Reading a designed antibody against a DUF86 domain-containing protein, one substitution at a time

The target is a DUF86 domain-containing protein from Geomonas, and the binder is an antibody Fv, with a heavy-chain and a light-chain variable domain.

Target sequence: MTDDRKPRTLSEYLDDMQRSVNRLIEISGAGEAAFMANEDKQDAAIRHIQILGEVSGKLLKHYPAFVAENKSIPFRQISDMRNRLIHHYFGVSLDAVWKVLETDIPSLNVELGSLIVTSKNSIQKGRGVKI

Starting antibody, each chain numbered sequentially from its first residue: VH: QVQLQQSGAELVKPGASVKLSCKASGYSLSWTFFYWVKQRPGQGLEWIGEILLVDGNTNFNEKFKSKATLTVDKSSSTAYMQLSSLTSEDSAVYYCTRDLSLAYWGQGTLVTVSA VL: DIQMTQSPASLSVSVGETVTITCRASENIDDDLAWYQQKQGKSPQLLVYAADILYDGVPSRFSGSGSGTQYSLKINSLQSEDFGSYYCQHNYQIPWTFGGGTKLEIK

The predicted pose of the binder on its target:
């Protein structure tokens, strides 16, 4: 209630998510074999998945109406993923990380791109969620 | 919308094993945890453990580690819990749940252990 | 293990009253706390997560608050469908644990 530090704007959070998604697509672009052979790519992928989860958690907390209106993106599951990585990092298999890169990230990229365009138009017209 | 459908009630004898199932339907990420919760009649809730759908990795409440075995069938999005060496203490309703804050709950499976 | 101490264990109240249920963690859980409602014969249902975020579809008469080790669920203007049991739970670290529950009854 008394926390007057304002979170980043909705548009800024969505842009943060898109940047991490773009990086994850780059990391996975050379295929599974390249990913499994490169510890720097593996570490970067885990870091960007954590960023997606952290931003999703902020959206759930600060923009719950927006989240409820945009169920095409599984913000709660993305936040779950980050929480488990922080608490159970040593138990995470690289095969599981690769599956996220291969299947979940491309789908998220499509949905997030559409959402960012809609949100920017609404914010510029004063109709979007603003803090 | 995610829905969790659990297997039907079980009436079993002490010393036996039982395998409960929990089938998820609806949209979800490959990185999805299933959780299991125990509730004895007239008592509170106990967290049993978790399993990650994509790779079958598990973590347990230590109290249940020797009692419960968790598995998952990734292709059908179905989680399983086997309870072994059943005693009357194992008579309970068992819930499966999904997501970190246990947002989605199955309808529960009653297990009755009776001589 | 982090222990969750929930109080009161039961309440006998009338429709229209305001109720506060409290939950104390034995150590800091950094707002990783959820509240559930369980009606007789039904599965628990999520009300509040992350200490103060209302789950989609939950009436606004429910609210969560707190931080650190002290958390509360408030129900304003209690309705007849609100009677049942309430549980807090942390998801800060394994094992996740629940409070002992609060039974909310008419009387």
């Amino acid at each position: 209630m008394t926390d007057d530090r304002k979170p980043r704007t909705l548009s800024e959070y969505l842009d943060d998510m898109q940047r991490s998604v773009n990086r994850l697509i780059e990391i996975s672009g050379a295929g599974e074999a390249a990913f499994m052979a490169n510890e720097d790519k593996q570490d970067a992928a885990i870091r960007h998945i954590q960023i997606l989860g952290e931003v999703s958690g902020k959206l759930l907390k600060h923009y719950p109406a927006f989240v409820a209106e945009n169920k095409s993106i599984p913000f709660r599951q993305i936040s779950d993923m980050r929480n488990r990585l922080i608490h159970h990092y040593f138990g995470v298999s690289l095969d599981a990380v690769w599956k996220v890169l291969e299947t979940d990230i491309p789908s998220l990229n499509v949905e997030l791109g559409s959402l960012i365009v809609t949100s920017k138009n609404s914010i510029q017209k004063g109709r979007g969620v603003k803090i | 919308q995610v829905q969790l459908q659990q297997s039907g009630a079980e009436l079993v004898k002490p010393g036996a094993s039982v395998k409960l199932s929990c089938k998820a339907s609806g949209y979800s990420l490959s990185w999805t945890f299933f959780y299991w919760v125990k509730q004895r009649p007239g008592q509170g809730l106990e967290w049993i453990g978790e399993i990650l759908l994509v790779d079958g990795n598990t973590n347990f409440n230590e109290k249940f580690k020797s009692k419960a075995t968790l598995t998952v069938d990734k292709s059908s999005s179905t989680a399983y819990m086997q309870l072994s060496s059943l005693t009357s203490e194992d008579s309970a309703v068992y819930y499966c749940t999904r997501d970190l804050s246990l947002a989605y709950w199955g309808q529960g499976t009653l297990v009755t252990v009776s001589a | 293990d982090i222990q969750m101490t929930q109080s009161p264990a039961s309440l006998s109240v009338s429709v229209g009253e305001t109720v506060t249920i409290t939950c104390r963690a034995s150590e800091n859980i950094d707002d990783d706390l959820a509240w559930y409602q369980q009606k007789q014969g039904k599965s628990p249902q999520l009300l509040v997560y992350a200490a103060d975020i209302l789950y989609d579809g939950v009436p606004s008469r429910f609210s969560g608050s707190g931080s650190g080790t002290q958390y509360s669920l408030k129900i304003n203007s209690l309705q007849s469908e609100d009677f049942g049991s309430y549980y807090c739970q942390h998801n800060y670290q394994i094992p996740w644990t629940f409070g002992g529950g609060t039974k909310l009854e008419i009387k």

Nothing here was measured in a lab: the structures are predicted, and each effect is called from how the prediction model itself scores the interface.

What happens when the light-chain substitution Y92Q is made in the third CDR loop? Predicted binding is unchanged, so the baseline keeps Tyr92. In the baseline, the backbone of Tyr92 hydrogen-bonds to the target's His87. With Gln92 that bond is gone and the residue has no lasting contact with the target, while the neighboring light-chain Ile94 now packs against the target's Tyr89. The new contact may make up for the lost one, though the contacts alone cannot prove it.

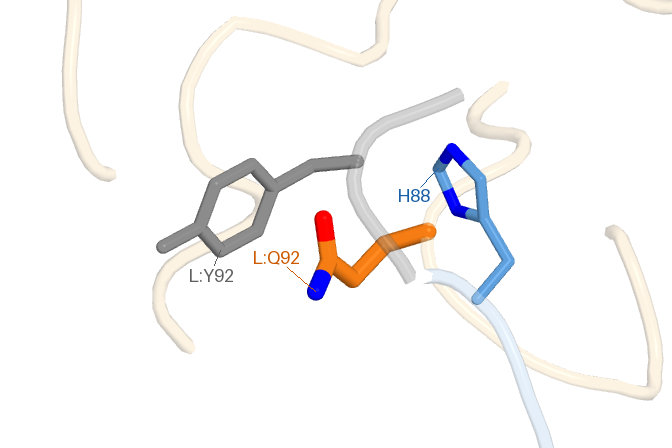
Light-chain Y92Q with the target's His88; the old side chain is gray, the new one orange and the target residue blue. Here and below, any dashes link polar atoms that lie close in one sampled model; the text goes by what most predictions agree on, which may be fewer bonds.

Can a greasy side chain replace the aromatic one in the second light-chain CDR, through Y55L? This design is predicted to be tolerated, no better and no worse than the baseline, which stays as it was. Tyr55 lies against the target's Arg76, and Leu55 makes no steady contact there. Leucine has no charge or polar group to offer an arginine, which may be why nothing replaces the lost packing. That the loss costs so little suggests the tyrosine was contributing little.

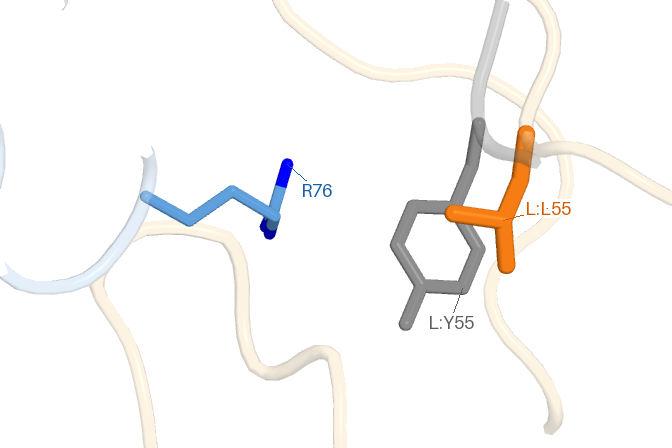
Light-chain Y55L beside the target's Arg76.

What if two light-chain positions change together, D31I in the first CDR and Y92E in the third? The pair is expected to be a weaker binder, and neither substitution is kept. Before the change, Asp31 has no steady contact with the target, and the backbone of Tyr92 bonds to His87. Afterwards, the model is too unsure of how the antibody sits for any new contact to be trusted. The contacts therefore don't explain the result, and the blame can't be divided. The earlier Y92Q design does show that losing the tyrosine is not harmful in itself.

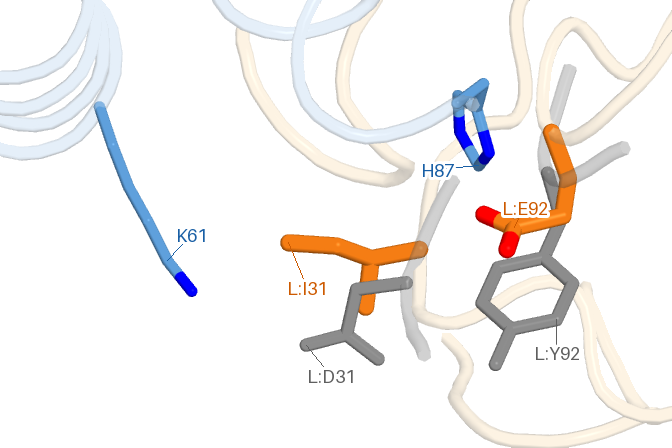
Light-chain D31I and Y92E, with the target's Lys61 and His87.

How does the interface respond to one substitution on each chain, L29N in the first heavy-chain CDR and I53E in the second light-chain CDR? Together they are computed to be unfavorable, and the baseline keeps both original residues. Heavy-chain Leu29 packs among the target's Pro74, Gln77, Ile78 and Asp104, and its backbone hydrogen-bonds to Gln77. Light-chain Ile53 packs on the target's Leu60. Both substitutions put a polar or charged side chain where a greasy one had greasy neighbors, a plausible reason for the drop. The new arrangement is not predicted confidently, however, and neither substitution was tried alone.

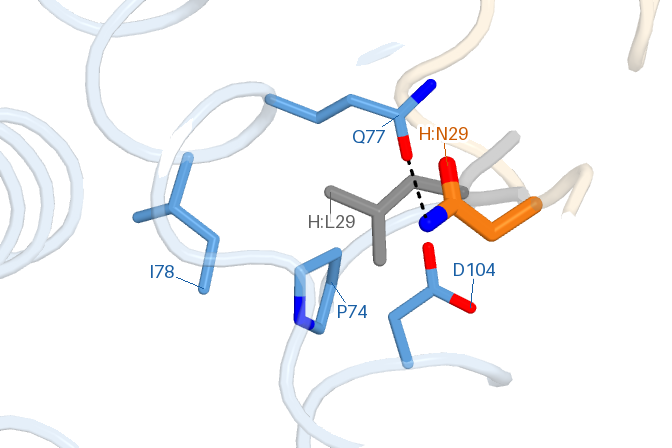
Heavy-chain L29N, with the target's Pro74, Gln77, Ile78 and Asp104.

Does a branched greasy side chain do any better at light-chain position 55, with Y55I? Predicted binding is again unchanged, and Tyr55 remains in the baseline. As with leucine, the packing on the target's Arg76 disappears and no steady contact takes its place. Isoleucine is just as uncharged, so it too probably has little to offer the arginine.

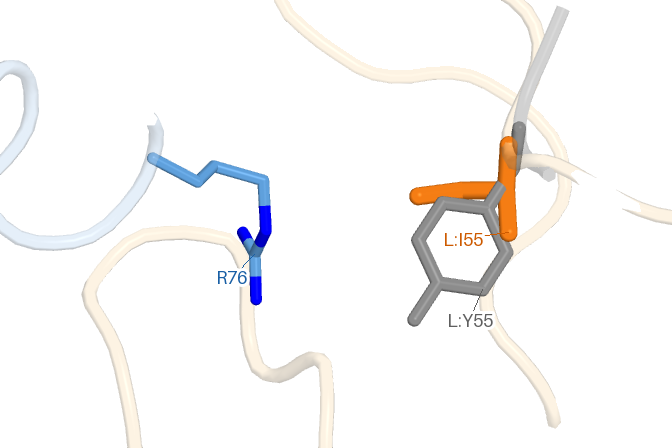
Light-chain Y55I beside the target's Arg76.

What does a long, positively charged side chain do in the third heavy-chain CDR, with L100R? The design is computed to be neutral overall, so Leu100 stays. Leu100 packs on the target's Asp80, Asn83 and Arg84. Arg100 still packs on Asp80 and Asn83, and its backbone now hydrogen-bonds to Asp80, but the contact with Arg84 is lost. Elsewhere, heavy-chain Tyr104 gains a hydrogen bond to the target's Arg76. One possible reading is that a positive charge suits Asp80 but not Arg84, so that gain and loss roughly cancel.

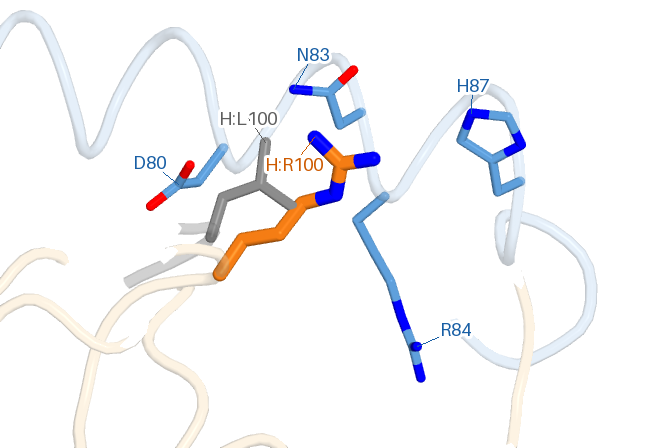
Heavy-chain L100R, with the target's Asp80, Asn83, Arg84 and His87.

And if light-chain position 55 is given a negative charge, with Y55E? This design is predicted to be advantageous, and Glu55 is carried forward into the baseline. Where Tyr55 only packed on the target's Arg76, Glu55 forms a salt bridge with it. Opposite charges attract, which likely explains why glutamate helps where leucine and isoleucine made no difference. Heavy-chain Thr32 also gains a hydrogen bond to the target's Gln77, which may add something.

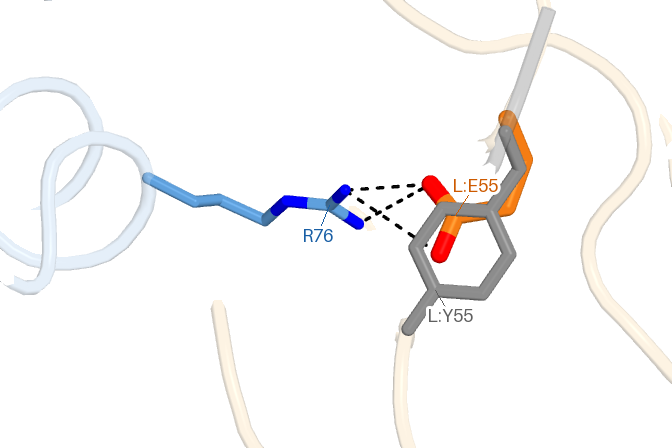
Light-chain Y55E and the target's Arg76.

With Glu55 in place, can the heavy-chain substitution F33M swap an aromatic ring for a flexible side chain in the first CDR? Predicted binding holds level, and the baseline keeps Phe33. Both the phenylalanine and the methionine pack on the target's Arg84. Each is large and greasy enough to cover that residue, which fits the lack of change. A salt bridge between light-chain Asp52 and the target's Lys61 is lost in this model, without a visible penalty.

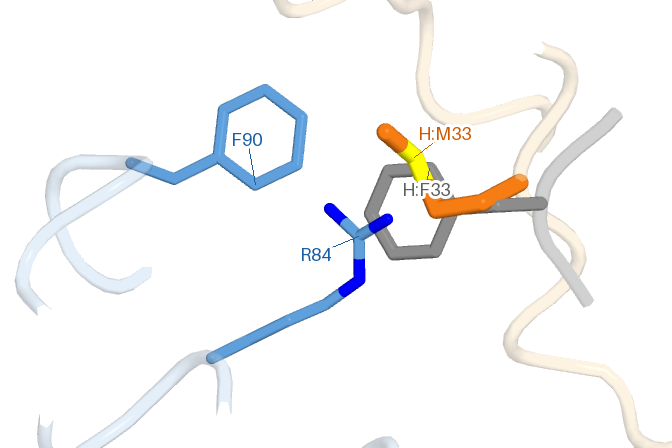
Heavy-chain F33M, with the target's Arg84 and Phe90.

Does the shape of a greasy side chain matter at light-chain position 94, in the third CDR, where I94L is tried? The substitution is predicted to be tolerated, and Ile94 stays. In the current baseline Ile94 has no steady contact with the target, and Leu94 has none either. The two are alike in size and greasiness, so a small effect is unsurprising. Nearby, light-chain Tyr49 gains packing on the target's Leu60, while Asp52 loses its salt bridge with Lys61.

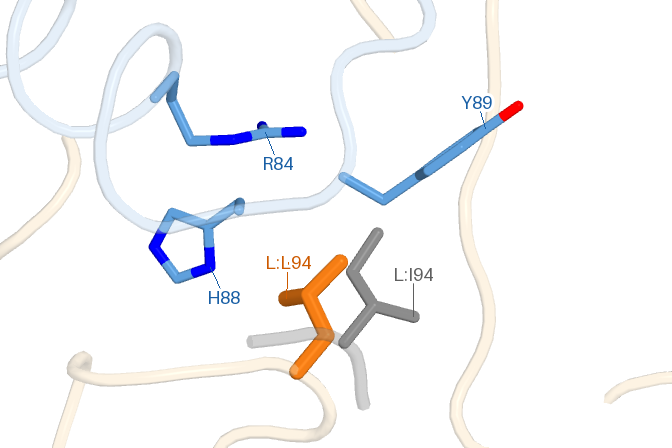
Light-chain I94L, with the target's Arg84, His88 and Tyr89.

What if F33M returns, this time joined by the heavy-chain substitution L100F in the third CDR? The pair is expected to be a stronger binder, and both substitutions enter the baseline. Met33 packs on the target's Arg84, as Phe33 did. Phe100 keeps Leu100's packing on Asp80 and Asn83 and its backbone hydrogen bond to Asp80, and also reaches His87. Heavy-chain Tyr104 gains a hydrogen bond to Arg76, and the backbone of light-chain Tyr92 gains one to His87, while Thr32 loses its bond to Gln77. Because F33M alone changed nothing, the larger aromatic side chain at 100 is the likelier source of the gain, but L100F was not tested by itself.

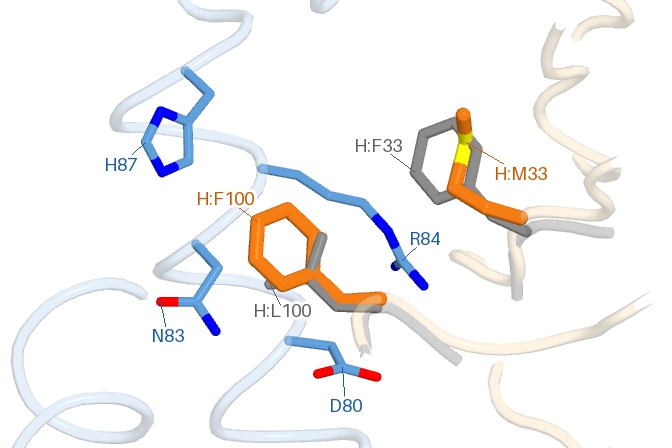
Heavy-chain F33M and L100F, with the target's Asp80, Asn83, Arg84 and His87.

Can an aromatic ring replace a charged side chain in the first light-chain CDR, with D32F? Predicted binding is improved, and Phe32 joins the baseline. Asp32 made a hydrogen bond to the target's His87. Phe32 gives that up and packs on both His87 and Asn83. A broad aromatic side chain can cover more surface than a small acid and can lie against histidine's own ring, which may be worth more than the single bond.

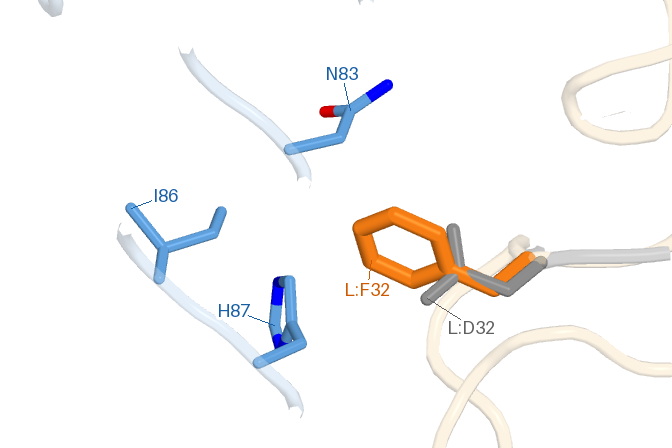
Light-chain D32F, with the target's Asn83, Ile86 and His87.

What follows from two heavy-chain substitutions, S28Y in the first CDR and Y104F in the third? The combination is predicted to be damaging, and the baseline keeps Ser28 and Tyr104. Ser28 only grazes the target's Gln77, whereas Tyr28 packs on Pro74. Tyr104 hydrogen-bonds to Arg76, and Phe104 has little contact with it. Phenylalanine lacks tyrosine's hydroxyl group, so it can't keep that bond, which may be part of the cost. Ser30 gains a hydrogen bond to Thr103, but light-chain Ile53 loses its packing on Leu60. The two substitutions were not separated, so the share of each is unknown.

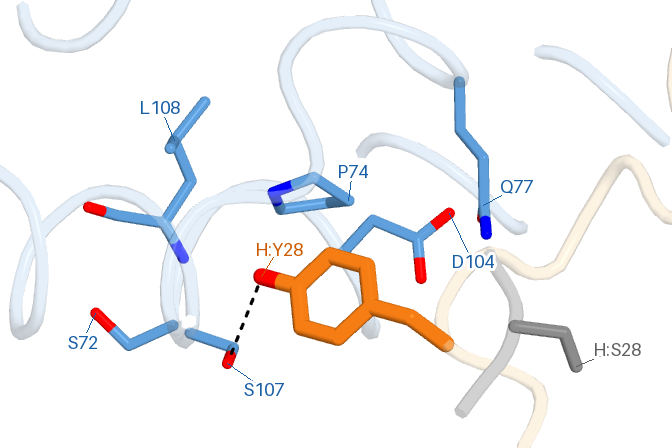
Heavy-chain S28Y, with the target's Ser72, Pro74, Gln77, Asp104, Ser107 and Leu108.

How does the heavy chain fare with S30G in the first CDR and D99E in the third? The design is computed to be unfavorable, and both original residues stay. Ser30 packs on the target's Lys99 and hydrogen-bonds to Asp104 through both its backbone and its side chain. Gly30, having no side chain, keeps only the backbone bond. Glu99 gains packing and a hydrogen bond at Gln77, yet remains close to the like-charged Asp80, as Asp99 was. Neighboring Leu29 also loses its contacts with Pro74 and Ile78 and its backbone bond to Gln77. The losses around the first CDR may outweigh the gain at Gln77, but which substitution causes them is not settled.

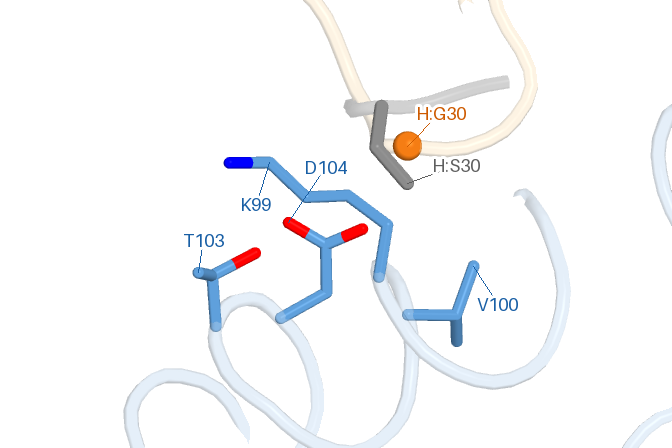
Heavy-chain S30G, with the target's Lys99, Val100, Thr103 and Asp104.

What if the aromatic side chain at heavy-chain position 100 becomes a small polar one, with F100T? Predicted binding is reduced by a wide margin, and Phe100 stays. Phe100 packs on the target's Asp80, Asn83 and His88. Thr100 keeps the backbone hydrogen bond to Asp80 and some packing there, but no longer touches Asn83 or His88. Threonine is probably too small to fill the space. The damage also spreads: heavy-chain Trp31 loses its packing on Leu85 and its hydrogen bond to the backbone of Ala96, and Leu29 loses Ile78. Light-chain Tyr49 gains packing on Leu60, which does not rescue the design.

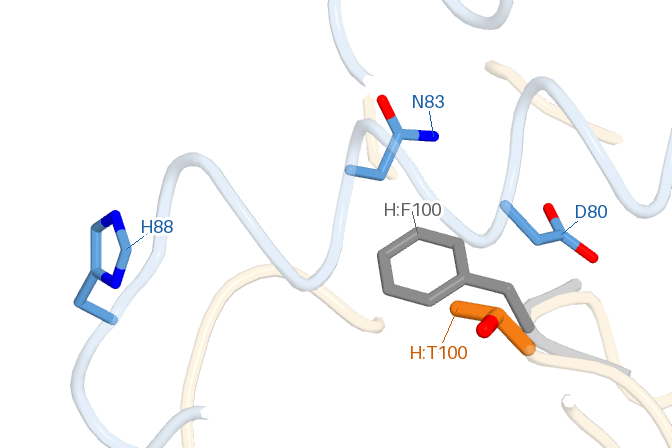
Heavy-chain F100T, with the target's Asp80, Asn83 and His88.

Is the hydroxyl group of light-chain Tyr92 needed, or will Y92F do? The design is predicted to be on a par with the baseline, which keeps Tyr92. Tyr92 packs on the target's His87, while Phe92 meets the same histidine through a backbone hydrogen bond. The side chains differ only by the hydroxyl, which seems to matter little here.

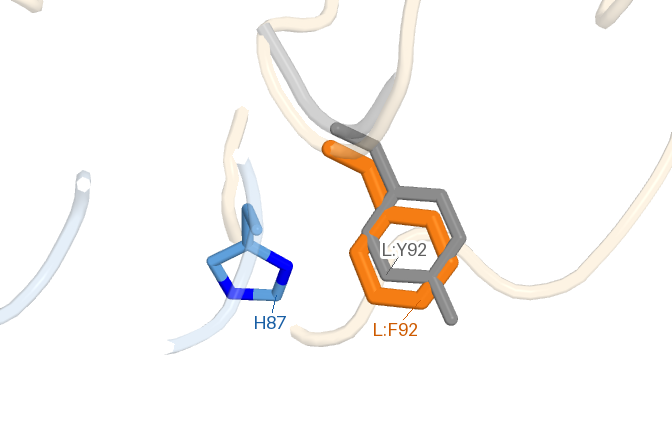
Light-chain Y92F and the target's His87.

Which design stands at the end? It is the one carrying light-chain Y55E and D32F with heavy-chain F33M and L100F, and it is predicted to be a far stronger binder than the starting antibody, with a confidently modelled interface.

Final antibody: VH: QVQLQQSGAELVKPGASVKLSCKASGYSLSWTMFYWVKQRPGQGLEWIGEILLVDGNTNFNEKFKSKATLTVDKSSSTAYMQLSSLTSEDSAVYYCTRDFSLAYWGQGTLVTVSA VL: DIQMTQSPASLSVSVGETVTITCRASENIDDFLAWYQQKQGKSPQLLVYAADILEDGVPSRFSGSGSGTQYSLKINSLQSEDFGSYYCQHNYQIPWTFGGGTKLEIK

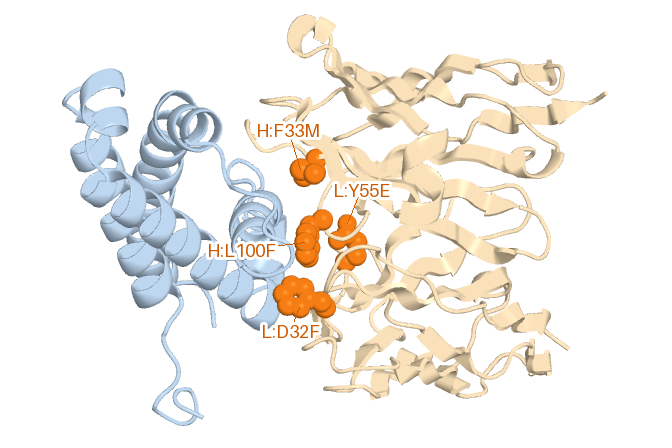
The whole final complex, with the target in pale blue, the binder in pale orange and the side chains that differ from the start as orange spheres.

What, then, does this target want from a binder? The predictions favor a large aromatic side chain at heavy-chain position 100, over Asp80, Asn83 and His88; threonine is much too little there, and arginine only matched the original leucine. They favor a negative charge at light-chain position 55 to pair with Arg76, where uncharged leucine and isoleucine add nothing, and an aromatic side chain at light-chain position 32, against Asn83 and His87.

In the first heavy-chain CDR, they favor keeping greasy Leu29 near Pro74 and Ile78, and Ser30 beside Lys99 and Asp104, though both were changed only alongside other residues. The same doubt applies to keeping Tyr104 for its bond to Arg76 and greasy Ile53 on the light chain near Leu60. Heavy-chain position 33 accepts phenylalanine or methionine over Arg84. Light-chain position 92 is forgiving of glutamine and phenylalanine, while glutamate was tried only in a pair that did worse. The substitutions to avoid are those that shrink the side chain at heavy-chain 100, and, more tentatively, those that put polar groups where greasy contacts hold the first heavy-chain CDR in place.